The target is a response regulatory domain-containing protein from Candidatus Thermoplasmatota, possibly just one domain of it.

Target sequence: MDKRIMVVDDDPDILIAIRKIFEIEGFEVFTVDSGMDCIKELERGFKGIILMDIMMPFMDGWDTIEEILKRGLNKNVVISIITANGSPDNEKMKGLQSLIFDYIIKPFDIDQLISNVKDMIAM

Starting nanobody, numbered sequentially along the chain: EVQLVESGGGLVQPGGSLRLSCAASGVTSSTDIMGWFRQAPGKGREFVATHFIGRYSSRTNYADSVKGRFTISRDNAGNSVYLQMNSLRAEDTAVYYCLFLAIDTSYGLYAYEYWGQGTQVTVSS

Computed backbone of the complex, before any changes:
């Protein structure tokens, strides 16, 4: 898979830091601060890795993943979820969990963040 | 404040070797990426090699164009990075810049970039 990553998080400091880290590691980096902007990039033809924060206002990360599936935009992407605790579990999320490669726990362990992304690229 | 001093550039014939050094001072971070980027005349700055140090591991990463010819390493204190360049080619001619990226996870995720002034490498017969 090409070294292309989209980070979806409403915290601008997270977006800035992840861009710096992965651009230095040779990635093409896309940063968006909302689920709707993530959808727009997918509709424009984004292919690659998505790091999706769950806790976003108005359209959370699970809402965003559900919309990706509804629009058939999930075929050329690999998605990992960013969460402060383990993945929330409910009926809606059980239907969506099969689309998730892995879960990235905050506060970030940078060793594990880089390792997760490398494993996603190897898909 | 972090400051970077590069050295070791120069003129070398094709097939020759050079070793670049970069010393970082003012470092307070224990998790970081150090590395080398290069810029040939009329071109953008290009990734060459990085050396990541984390809590549990360290990793190196190389541009495809230099794999097998260049080796990045760090001293035991982690404040200096080296680039051993073997089997040099004309296309390796560039200004080589040292990079230090300090990574702070104490209150989220923050990254701070520091760049050296560059050292010229010229490969010519």

Every structure here, and every judgment that a change helps, harms or preserves binding, is computed rather than measured.

## Trial 1: A111V

Would the A111V variant outcompete the starting design for the target?

Prediction: No, plausibly it would lose. In CDR3, the binder's A111 rests against the target's A17 and K20 and makes a backbone hydrogen bond to K20. Valine also reaches target I21, and binder E113 gains a salt bridge with K20, but the hydrogen bond disappears. A branched side chain may hold the backbone away from this helix. Alanine stays.

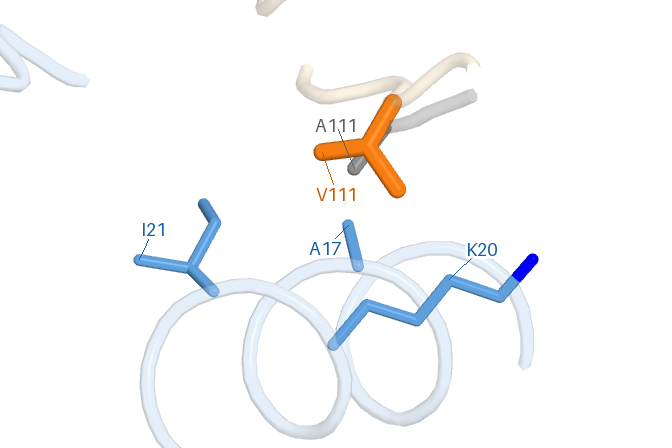
A111V beside target A17, K20 and I21, with the old side chain gray, the new one orange and target residues blue. Each close-up shows one of several predicted models, with close polar atoms joined by dashes; the text follows the consensus of the predictions, so the two can differ.

## Trial 2: G108Y and L109H

Do G108Y and L109H, both in CDR3, weaken or strengthen the binder's grip?

Prediction: They weaken it greatly, leaving no reliable pose. The binder's G108 only grazes target F108, while its L109 nestles among target A17, I18, I21 and F108. Polar histidine probably suits that oily patch poorly, and tyrosine may crowd the loop, but the two effects cannot be separated. Neither swap is kept.

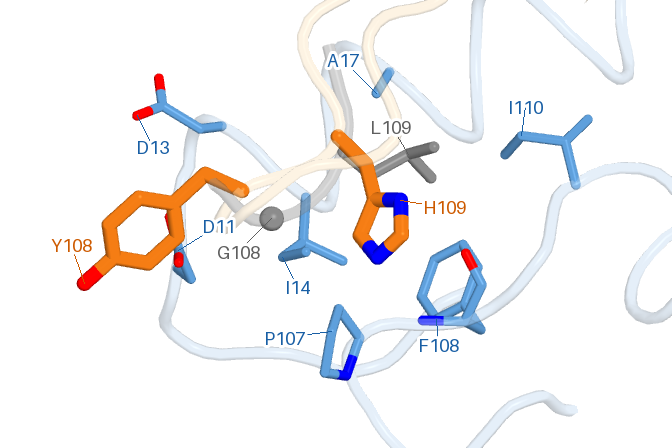
G108Y and L109H near target D13, I14, A17, F108 and I110.

## Trial 3: T31L and Y56F

What's the binding verdict on T31L in CDR1 with Y56F in CDR2?

Prediction: Strongly unfavorable, with much weaker binding and no dependable placement. The binder's T31 touches target I110, and its Y56 lies against target D111, with a backbone hydrogen bond to it. Both swaps remove a hydroxyl, yet neither hydroxyl has a target partner, so the contacts leave the loss unexplained. Both are dropped.

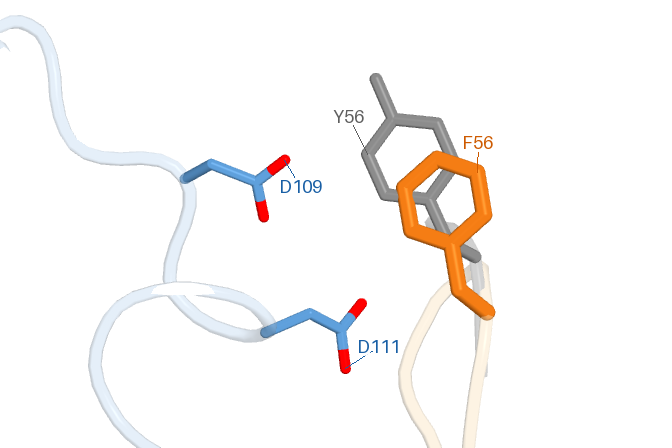
Y56F beside target D109 and D111.

## Trial 4: S57H and L101E

Would a variant carrying S57H and L101E beat the best design so far?

Prediction: No, it would probably lose badly, and its position on the target is uncertain. The binder's S57, in CDR2, hydrogen-bonds to target D111, while L101, in CDR3, covers target K20, I21 and I24. Burying glutamate against isoleucines is usually costly, even with a lysine nearby, though histidine could also disrupt the bonding to D111. The pair is set aside.

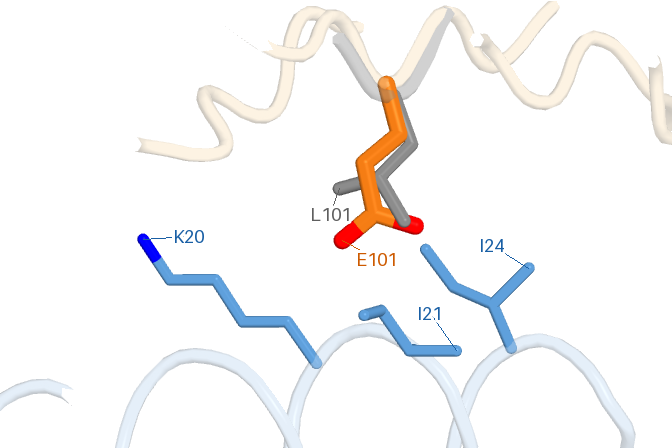
L101E, laid onto the earlier pose, with target K20, I21 and I24.

## Trial 5: Y56R and Y110K

Is the grip tighter or looser with Y56R and Y110K?

Prediction: Neither, it is essentially unchanged. In CDR2, the binder's new R56 retains the backbone hydrogen bond to target D111 and adds a salt bridge with target D109. In CDR3, its K110 only brushes target D13 and A17, whereas tyrosine lay against D13 and hydrogen-bonded to it. A gain and a loss may be cancelling. Both tyrosines remain.

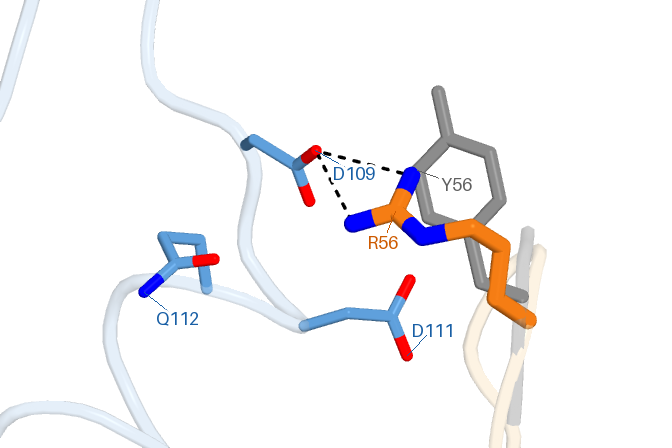
Y56R near target D109, D111 and Q112.

## Trial 6: R59F

What's the verdict on R59F in CDR2?

Prediction: Very unfavorable, with far weaker binding and no convincing complex. The binder's R59 sits near target K118, a like charge, so removing it might seem helpful. However, the target's acidic E25 and D111 are also in the neighborhood. A flexible, positive side chain may suit this mixed surface better than a rigid, oily ring. Arginine stays.

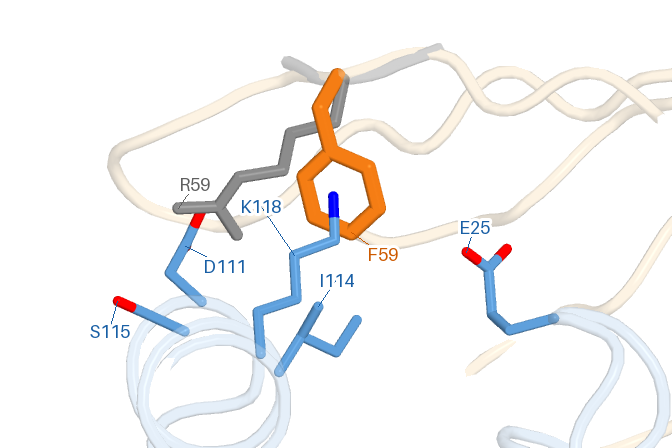
R59F, placed on the earlier pose, among target E25, D111, I114, S115 and K118.

## Trial 7: L99R

Would the L99R variant outcompete the best design so far?

Prediction: No, plausibly it would fall far behind, with no trustworthy pose. The binder's L99, at the base of CDR3, makes a hydrophobic contact with target I24. Arginine would bring a long, charged side chain to that spot, near the target's positive K20, which is probably a poor match in both shape and charge. Leucine is retained.

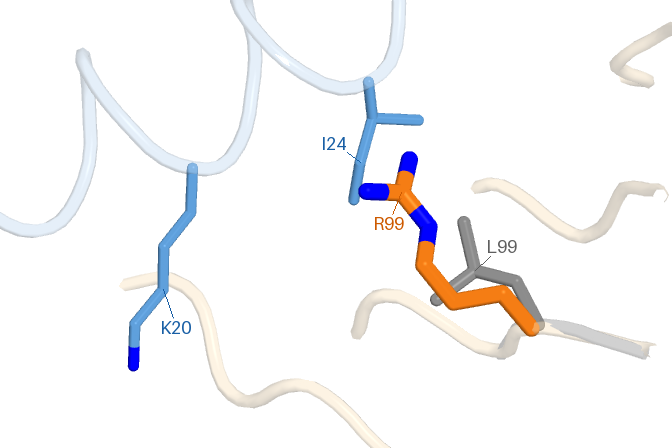
L99R, overlaid on the earlier pose, with target K20 and I24.

## Trial 8: D32N

Does D32N in CDR1 weaken or strengthen the hold on the target?

Prediction: It strengthens it. Neither aspartate nor asparagine at binder position 32 touches the target consistently, so direct contacts do not explain the gain. Shedding a negative charge may help against an acidic target, or the loop may settle differently. D32N is carried forward in the new best design.

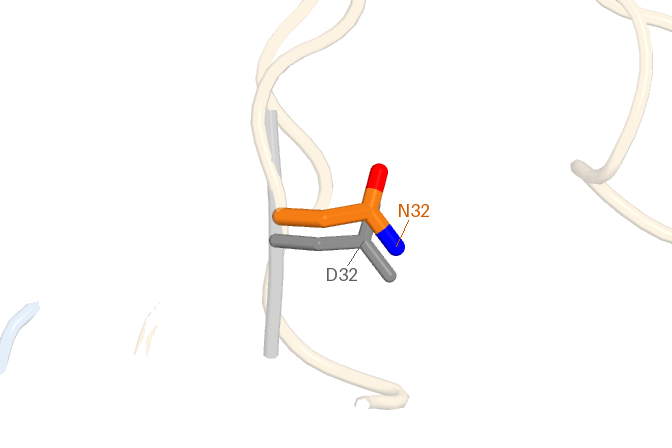
D32N, with no target residue close enough to be drawn.

## Trial 9: T105W and E113Y

What's the binding verdict on T105W with E113Y, both in CDR3?

Prediction: Heavily unfavorable, with much weaker binding and an unresolved placement. In the best design so far, binder T105 skims target F108 and I110, and binder E113 skims target K20 and I24. Light contact need not mean spare room for large rings. Tyrosine also removes a negative charge near K20, so either swap could be responsible. Neither is adopted.

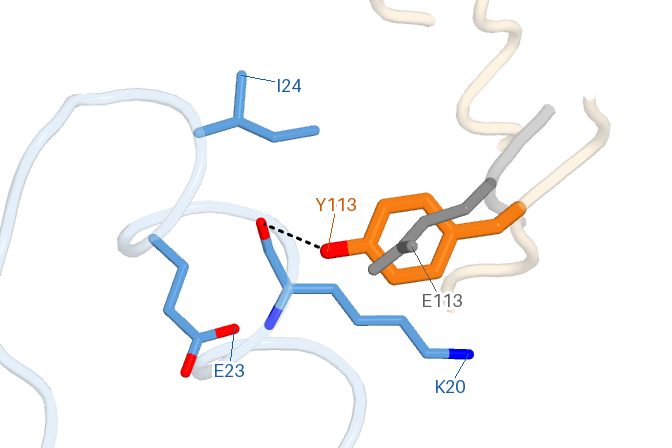
E113Y beside target K20, E23 and I24.

## Trial 10: Y110S and E113K

Would Y110S with E113K win out over the best design so far?

Prediction: No, plausibly it would lose by a wide margin, and no clear pose emerges. The binder's Y110 leans on and hydrogen-bonds to target D13, which serine is probably too short to reach. Lysine at binder position 113 would face the like-charged target K20. Trial 5 tolerated losing this tyrosine, which casts suspicion on E113K without isolating it. Both are discarded.

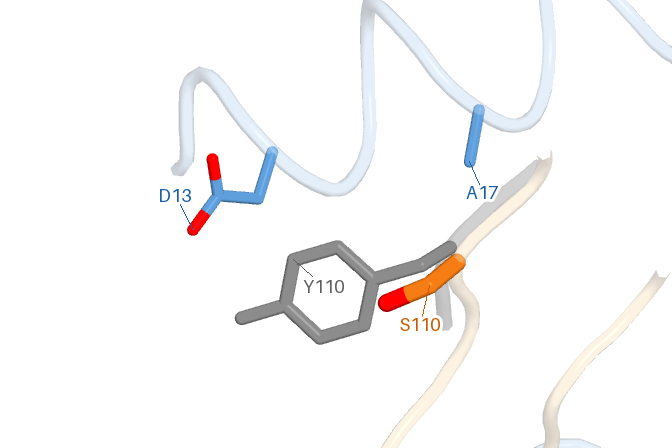
Y110S, laid onto the earlier pose, near target D13 and A17.

## Trial 11: T31N and R55S

Do T31N in CDR1 and R55S in CDR2 loosen or tighten the grip?

Prediction: They tighten it. In the best design so far, binder T31 has no lasting target contact, whereas N31 settles against target I110. Binder S55 keeps the backbone hydrogen bond that R55 makes to target D111, so that bond does not need the long side chain. The added contact may help, but neither swap is tested alone. Both are carried forward.

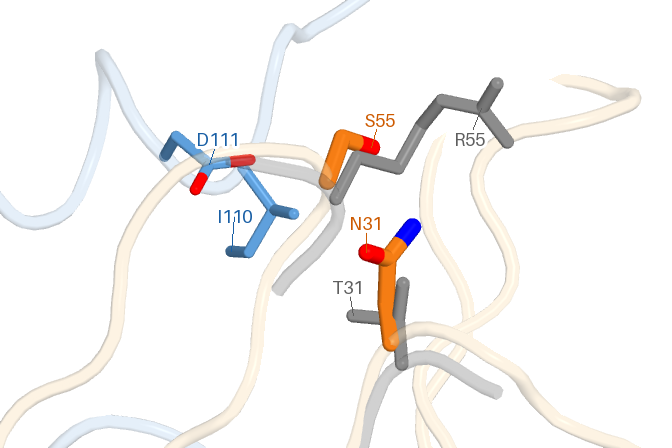
T31N and R55S beside target I110 and D111.

## Trial 12: Y110R and A111V

What's the verdict on the adjacent CDR3 swaps Y110R and A111V?

Prediction: Unfavorable, with weaker binding. The binder's R110 replaces tyrosine's hydrogen bond to target D13 with a salt bridge, and its E113 pairs with target K20. But V111 again reaches target I21 while losing the backbone hydrogen bond to K20, and binder I33 and T50 let go of target E25. The echo of trial 1 suggests valine contributes to the loss. Neither swap stays.

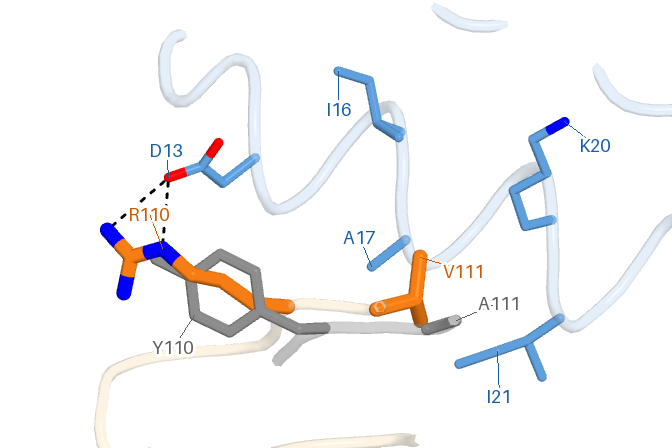
Y110R and A111V near target D13, I16, A17, K20 and I21.

## Trial 13: I103F

Would the I103F variant outcompete the best design so far?

Prediction: No, plausibly it would lose. At this CDR3 position, phenylalanine touches target I21 and I110, just as isoleucine does. Although binder E113 gains a salt bridge with target K20, binder N31 parts from target I110, I33 from E25, and framework F37 from I24. With its present neighbors, the larger ring may nudge the binder out of place. The swap is not taken up here.

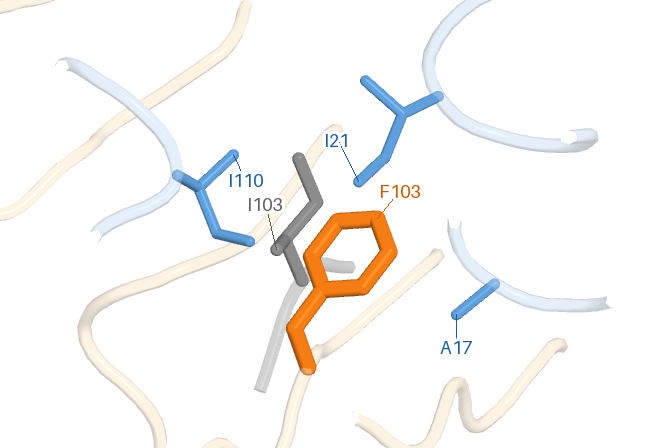
I103F among target A17, I21 and I110.

## Trial 14: F52V and I103F

Is the grip weaker or stronger with F52V in CDR2 and I103F together?

Prediction: Stronger. The binder's V52 meets target I110, D111 and I114, as F52 does, while F103 extends to target A17 as well as I21 and I110. Binder N31 gains a hydrogen bond to the backbone of target I110, I33 moves against that residue, and S55 makes a backbone hydrogen bond to target D109. Some contacts with target I24 and E25 lapse.

Since I103F alone is predicted to hurt, shrinking binder position 52 appears to let the new ring fit, though F52V alone is untested. Both swaps are carried forward.

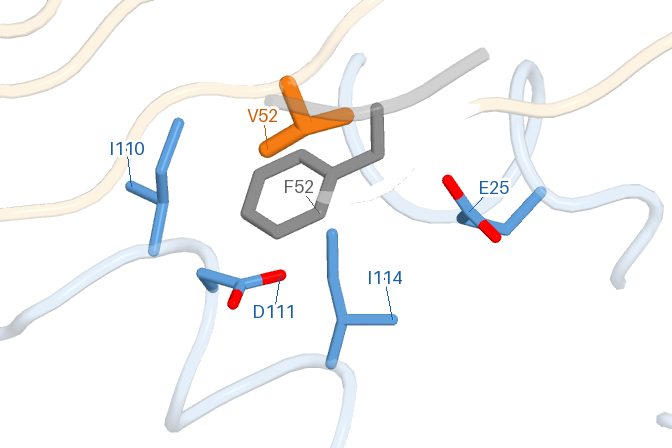
F52V near target E25, I110, D111 and I114.

## Trial 15: F103W

What's the binding verdict on F103W?

Prediction: Sharply unfavorable, with much weaker binding and no settled pose. The binder's F103 occupies the hydrophobic space between target A17, I21 and I110. Even phenylalanine seems to need a smaller residue at binder position 52, so tryptophan's double ring probably exceeds the room available. Phenylalanine stays.

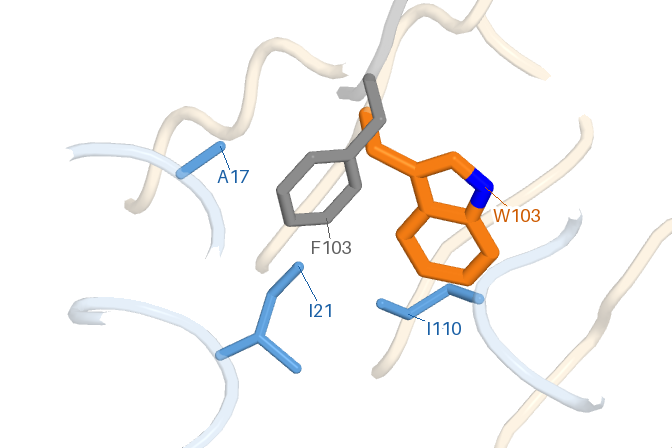
F103W beside target A17, I21 and I110.

## Trial 16: I33W

Would I33W in CDR1 give a variant that beats the best design so far?

Prediction: No, it would likely trail far behind, and the model cannot place it reliably. The binder's I33 presses on target I110, which binder N31, V52 and F103 also contact. Tryptophan probably overfills this crowded area. Isoleucine is kept.

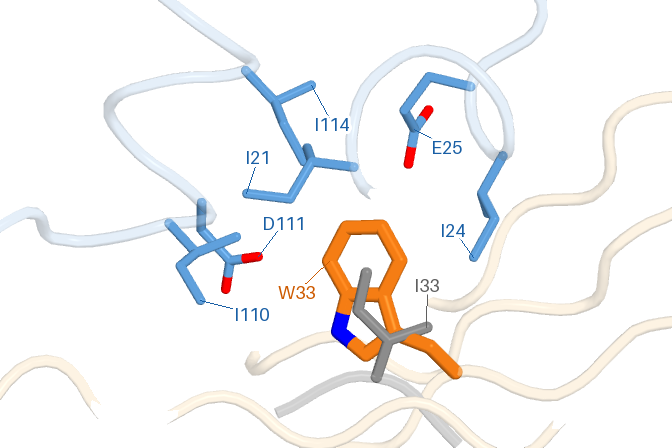
I33W among target I21, I24, E25, I110, D111 and I114.

## What this target favors

The best design overall comes from trial 14 and carries T31N, D32N, F52V, R55S and I103F. It is predicted to bind far better than the starting nanobody, with a confidently modelled interface.

Final sequence: EVQLVESGGGLVQPGGSLRLSCAASGVTSSNNIMGWFRQAPGKGREFVATHVIGSYSSRTNYADSVKGRFTISRDNAGNSVYLQMNSLRAEDTAVYYCLFLAFDTSYGLYAYEYWGQGTQVTVSS

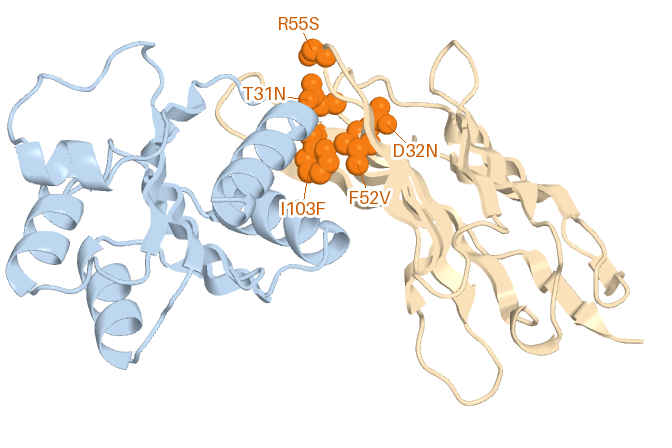
The whole final complex, with the target pale blue, the binder pale orange and the side chains that differ from the start as orange spheres.

The predictions favor closely fitted hydrophobic side chains over the target's A17, I21, F108, I110 and I114. The binder supplies I33, V52, F103 and L109, with the ring at 103 favored only alongside the smaller residue at 52. They also favor keeping leucine at binder positions 99 and 101, and a small alanine at 111 against the target's A17 and K20.

Around that core, the modelled interface relies on polar partners. Binder N31 bonds to the backbone of target I110, S55 to target D109, S57 and S58 to target D111, and framework N61 to target E25. Binder R59 forms a salt bridge with target D111, and E113 forms one with target K20. Just outside the interface, neutral asparagine is preferred to aspartate at binder position 32.

The predictions argue against tryptophan at binder positions 33 and 103, valine at 111, phenylalanine at 59 and arginine at 99. Less certainly, because these swaps come in pairs, they discourage polar or charged residues at 101 and 109 and giving up the acid at 113. A new salt bridge does not guarantee a predicted gain here, and added bulk appears to help only where its neighbors leave room.